Shaping a Minibinder for a Bacterial Knr4/Smi1-like Protein

A tyrosine flanked by two glycines marked one loop of the site on the target, a bacterial Knr4/Smi1-like domain-containing protein. The site also included several aspartates and a helix bearing both hydrophobic and acidic side chains.

Target sequence: METIPANSELNWEFVEPLNEKALSGLEERLKIGFSDAFKDFVKRSNYGFSQWRSFVVGNKSYTFKHVLNFNLEGLFIDFMQSLKEWLEPEEIIFANDGYGGYYLLNTATDVVLFLDTDDGSKHALLHLKMFLKKLESRG

Starting binder, 63 residues long: MSEARRYRRARRLARRIARVVVRAVRVARENGGDPDAVEYLRAVLVNLGIPDEVIEEVLEEVA

Here is the predicted structure of the unmutated complex.
């Protein structure tokens, strides 16, 4: 009577398997480089929904809706263009909270940030590996 | 944040994106490009997690 080993506490729903060239295509078009940690994350969670997972960073609570679909390279780039006044060249948007908040990655530092599109404010949350640990594990 | 405030923010964002997308599609059509702005905009808004109710509102305004 053995349980199946869990790969992650968070069960990603509706994942779309990542096309082999999706991330490398974005790296070329945007002139950025993704870390192995980020590539691994997108491979397991592309377009994944987190059932409105809540988590805490510092003394603030955040909600996570879904990872963006990286298979949609052209749409990705057009969205980035529409918000470019709020983005540094090395930053990409990779997820949303469903209500106008977006999770950004600084690809040069691997720091995750939160962007509030109501006023364009940004603030750093955590380095990517720590962010994913908070997001994907309970508590 | 209240649900009403979250929906207002999503609506403002969706309209901002719609203006950019519609303008880009218009330019593409002037240069012989693909004309389906509404479906392109829908795909963008869906991918960005905009609530379905807001998406339909914005698409009706553009159509």
């Amino acid at each position: 009577m053995e349980t199946i080993p869990a790969n992650s506490e968070l069960n990603w729903e509706f994942v779309e398997p990542l096309n082999e060239k999706a991330l490398s295509g974005l790296e070329e078009r945007l002139k950025i480089g993704f870390s192995d940690a980020f590539k691994d994350f997108v491979k397991r969670s592309n377009y994944g929904f987190s059932q409105w997972r809540s988590f805490v960073v510092g003394n603030k609570s955040y909600t996570f809706k879904h990872v963006l679909n990286f298979n949609l390279e052209g749409l990705f780039i057009d969205f980035m263009q529409s918000l470019k006044e709020w983005l540094e060249p090395e930053e990409i948007i990779f997820a949303n909270d469903g209500y106008g908040g977006y999770y950004l990655l600084n690809t040069a530092t691997d720091v995750v940030l939160f962007l509030d599109t109501d006023d364009g404010s940004k603030h750093a949350l955590l380095h990517l590996k720590m962010f994913l640990k908070k997001l994907e594990s309970r508590g | 944040m209240s649900e009403a405030r979250r929906y207002r923010r999503a609506r403002r964002l969706a309209r901002r994106i719609a203006r950019v997308v519609v303008r880009a599609v218009r330019v593409a059509r002037e240069n012989g490009g693909d004309p389906d702005a509404v479906e392109y905009l829908r795909a963008v808004l869906v991918n960005l997690g905009i609530p379905d109710e807001v998406i339909e509102e914005v698409l009706e305004e553009v159509a």

All structures and mutational effects described here were computed rather than measured. Initially, the binder's arginine-rich first helix reached from target Y99 and D118 to S82 and W86, while its second helix lay against target L75 and F79. Each candidate was made from the best design so far, called the incumbent.

The first candidate, V20Y/I50L, changed a first-helix valine touching target S82 and a loop isoleucine grazing target Y102. It was predicted to be a far better binder. Y20 lay along target D78, Q81 and S82 and hydrogen-bonded to D78, while L50 made only glancing contacts. Binder R5 and R9 also gained salt bridges. The tyrosine's reach plausibly helped, although neither mutation was tested alone. Both were carried forward.

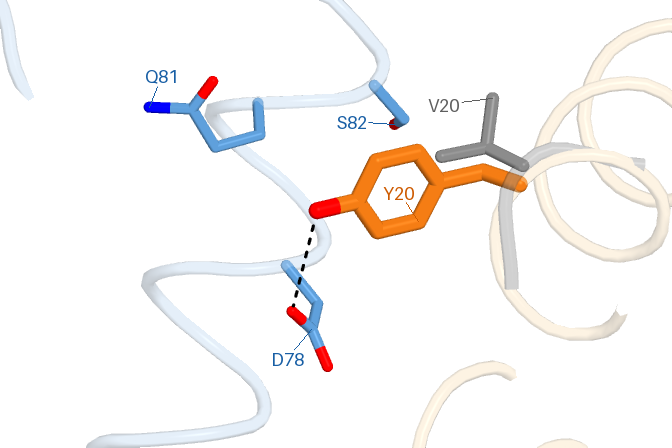
V20Y beside target D78, Q81 and S82, with the old side chain gray, the new one orange and target residues blue. The close-ups each come from a single predicted structure, whose polar contacts are dashed; the text counts only contacts that most of the models share.

Y40V replaced a second-helix tyrosine that rested on target L75 and hydrogen-bonded to D78 and the G74 backbone. Its predicted affinity trailed the incumbent's. Valine only brushed L75 and had no hydroxyl for those bonds, which probably explained the decline.

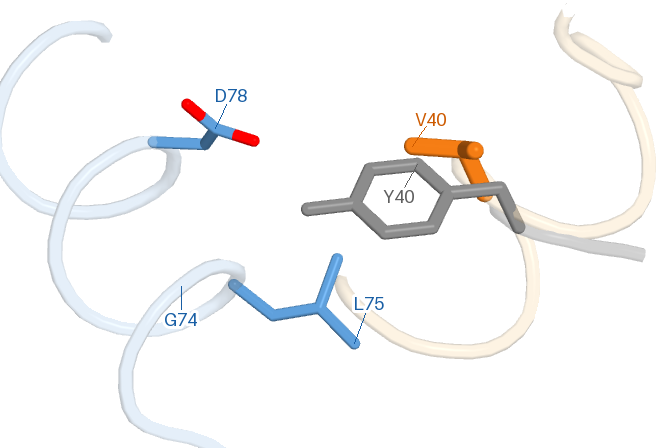
Y40V with target G74, L75 and D78.

Y7G changed a first-helix tyrosine lying against target Y99. The modelled interaction was greatly weakened, and the binder could not be placed reliably. Glycine may have cost both the aromatic contact and some helix stability.

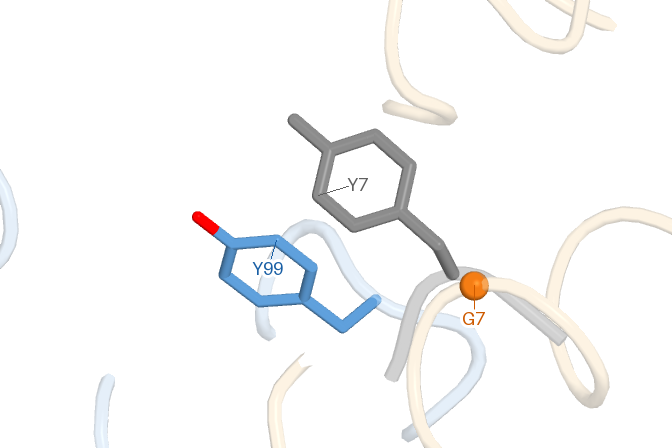
Y7G with target Y99.

Y20K/P51W altered the tyrosine spanning target D78, Q81 and S82, and a loop proline touching target Y99. This variant was expected to bind far worse, and no dependable complex emerged. Either losing the tyrosine's broad face or forcing tryptophan into the loop could have been responsible.

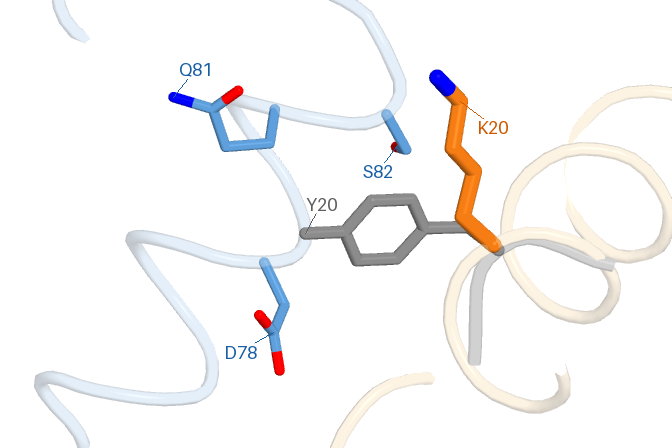
Y20K laid onto the earlier design's pose, with target D78, Q81 and S82.

R9E reversed the charge of a first-helix arginine that formed salt bridges with target D97 and D116 and hydrogen-bonded to the Y99 backbone. The prediction was a far worse binder, with an uncertain position on the target. Glutamate was probably repelled by the clustered aspartates.

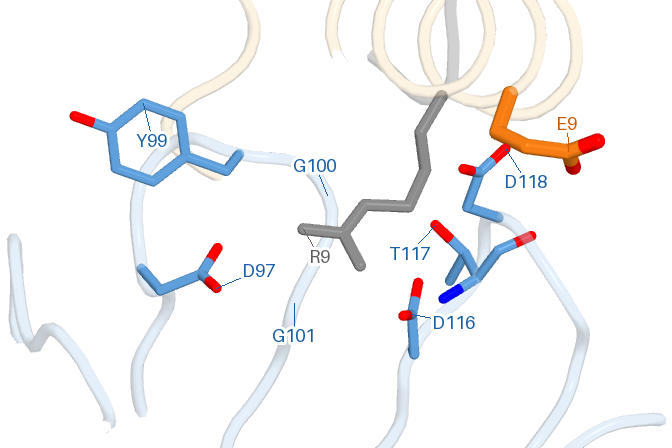
R9E among target D97, Y99, D116 and D118.

L48A shortened a second-helix leucine that contacted target F79 and Y102. Its computed affinity exceeded the incumbent's. Alanine kept the F79 contact and the backbone hydrogen bond to Y102, while binder V44 gained contact with target F79, and binder R16 with target E85. The smaller side chain may have let the helices settle more snugly. This candidate became the incumbent.

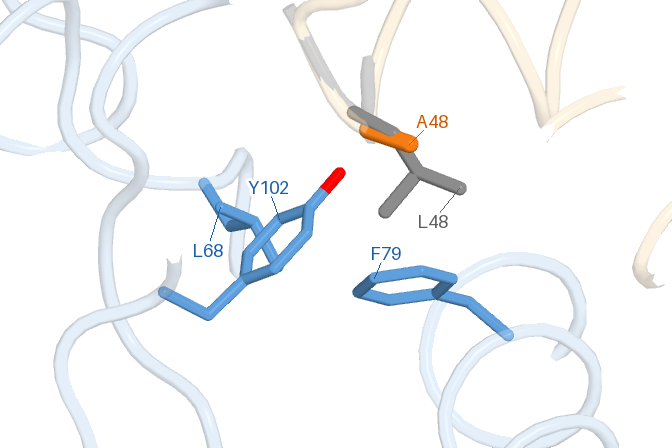
L48A with target L68, F79 and Y102.

V38P changed a second-helix valine that made no consistent target contact. The predicted interaction was preserved at about the same strength. Proline likewise stayed off the target, and although it often disrupts helices, it seemed tolerated here. The incumbent stood.

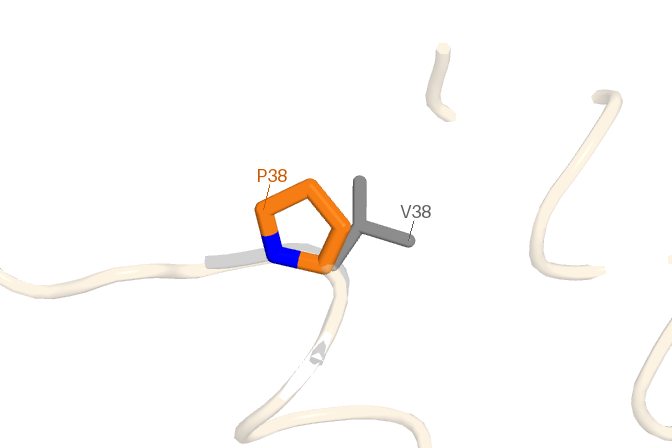
V38P, with no target residue close enough to draw.

A48F/E53D changed the alanine against target F79 and a third-helix glutamate outside the interface. The variant was predicted to bind far worse. F48 reached target L68, L75, F76 and F79, but binder V44 lost its F79 contact and binder Y40 its bond to target G74. The ring may have wedged the second helix out of position despite touching more residues, though a contribution from E53D could not be excluded.

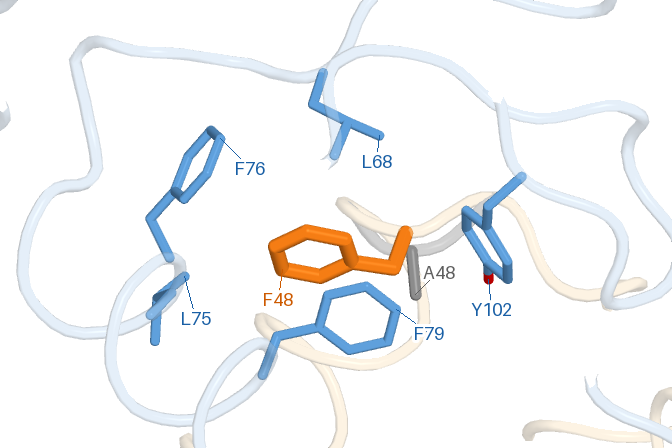
A48F with target L68, L75, F76, F79 and Y102.

R5K/Y20L replaced a first-helix arginine paired with target D118 and the tyrosine along target D78, Q81 and S82. It was modelled as a far poorer binder. K5 found no lasting partner, and L20 touched target F79 and S82, leaving D78 and Q81. The lost salt bridge, the reduced coverage of the target helix, or both could have accounted for this.

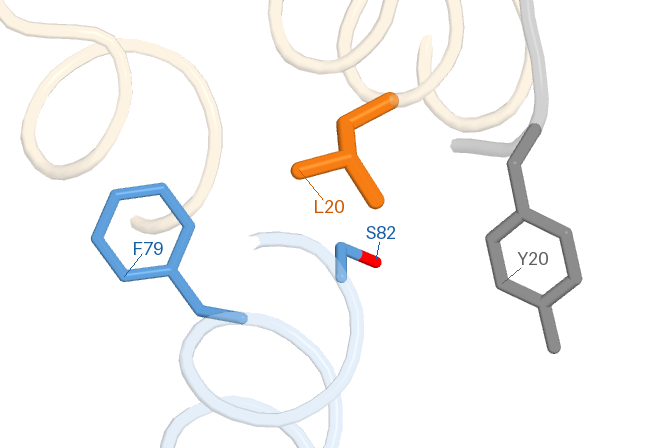
Y20L with target F79 and S82, the old binder laid onto the new pose.

L13K changed a first-helix leucine nestled against target Y102 and T117. Predicted affinity fell far below the incumbent's, and the binder had no trustworthy placement. A likely reason was the cost of burying a charge where a hydrophobic side chain had sat.

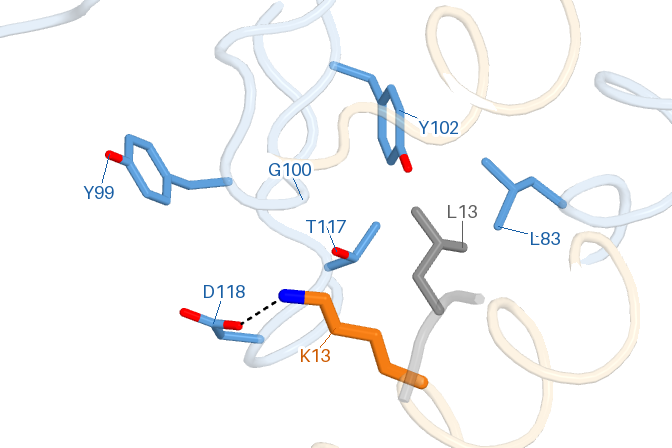
L13K with target residues including L83, Y102 and T117.

Y7R exchanged the binder tyrosine on target Y99 for arginine. The computed interaction was weakened, and R7 held no steady contact. Together with the glycine result, this suggested that the ring itself mattered, since a residue well suited to helices could not replace it.

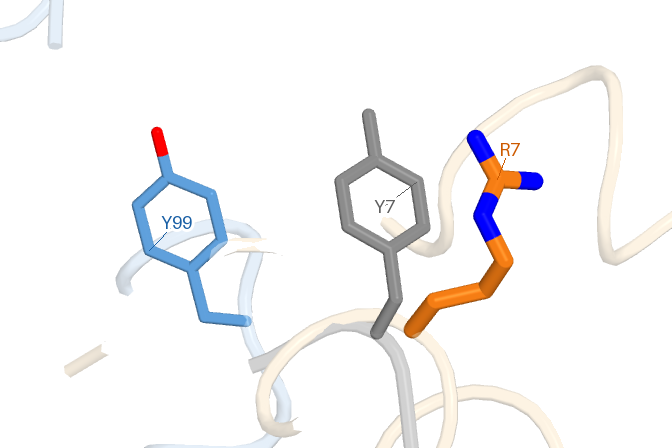
Y7R with target Y99.

R6I/L50V altered a first-helix arginine on target Y99 and the loop leucine that skimmed target K65, G98, G100 and Y102. The variant was expected to bind worse. I6 still touched Y99, but V50 lost the leucine's light contacts, binder Y7 left Y99, and binder R9 lost its salt bridge to target D97. Either mutation might have shifted the fit around that target loop.

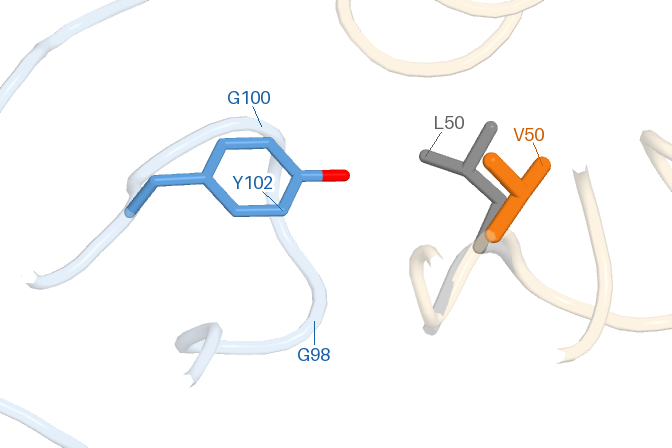
L50V with target G98, G100 and Y102.

I17V/N47E changed a first-helix isoleucine touching target F79 and a second-helix asparagine hydrogen-bonded to the backbone of target N69. The prediction was a much weaker binder. Both interactions survived, but E47 now lay against target L68 and L75, and binder Y40 lost its bond to target G74. A carboxylate among leucines was a plausible penalty, although the smaller V17 may also have contributed.

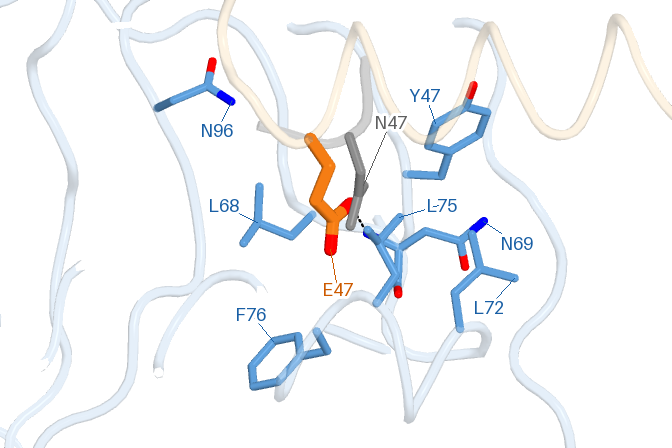
N47E with target residues including L68, N69 and L75.

R9N/R16K replaced two first-helix arginines, one bridging target D97 and D116, the other pairing with target E85 and touching L83 and W86. Predicted affinity roughly equalled that of the incumbent, which was retained. N9 lost the salt bridges but kept the bond to the target Y99 backbone and added one to T117, while K16 still paired with E85. Position 9 therefore seemed not to require a positive charge, at least in this pairing.

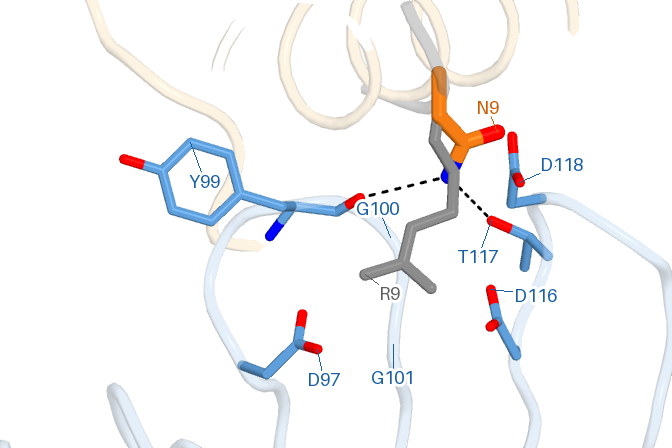
R9N among target D97, Y99, D116, T117 and D118.

R6F/L50H changed the arginine resting on target Y99 and the loop leucine lightly touching target K65, G98, G100 and Y102. The modelled interaction was greatly weakened. With no reliable arrangement of the complex, contacts could not explain the loss or assign it to either ring.

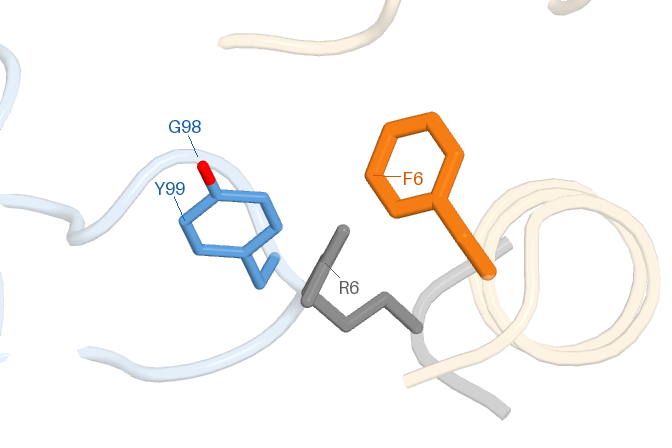
R6F with target G98 and Y99.

L13V/D52E altered the leucine against target Y102 and T117 and a third-helix aspartate with no stable target contact. The variant was predicted to bind better. V13 kept only the T117 contact, E52 stayed outside the interface, and binder I17 gained contact with target S82. A smaller hydrophobic residue may have seated the first helix better, but its effect was not separated from that of D52E. Both were kept.

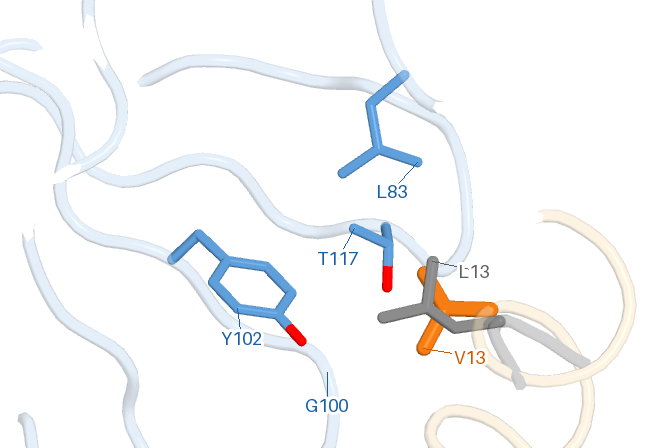
L13V with target L83, G100, Y102 and T117.

That candidate was the best overall. It carried L13V/V20Y/L48A/I50L/D52E and was predicted to bind far better than the starting design, through a confidently modelled interface.

Final sequence: MSEARRYRRARRVARRIARYVVRAVRVARENGGDPDAVEYLRAVLVNAGLPEEVIEEVLEEVA

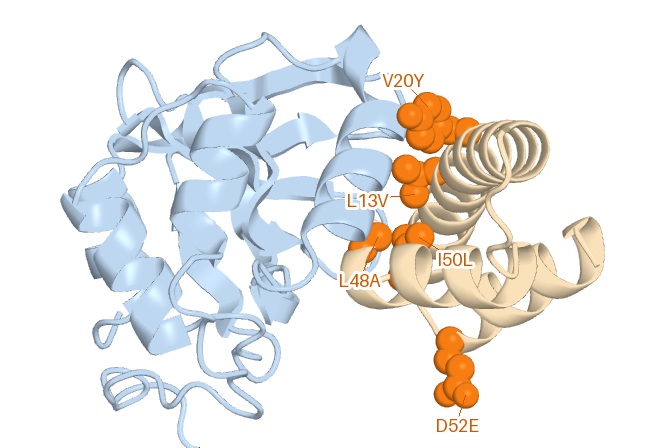
The final complex, with the target pale blue, the binder pale orange and side chains that differ from the start as orange spheres.

Taken together, the predictions favored binder tyrosines at three places: position 7 against target Y99, position 40 against target L75 and D78, and position 20 along target D78, Q81 and S82. They preferred compact hydrophobic residues at two others, alanine at binder position 48 beside target F79 and valine at 13 beside target T117. The evidence for Y20 and V13 came from paired mutations, as did the support for asparagine at 47 and leucine at 50.

The target's acidic patches were matched by arginine or asparagine at binder position 9, bonding to the target Y99 backbone, and by a positive side chain at binder position 16, facing target E85. The predictions argued against an acid at 9, lysine at 13, and removal of the rings at 7 and 40. Less certainly, they also disfavored an acid at 47 and a bulky ring at 48, even though each touched more of the target.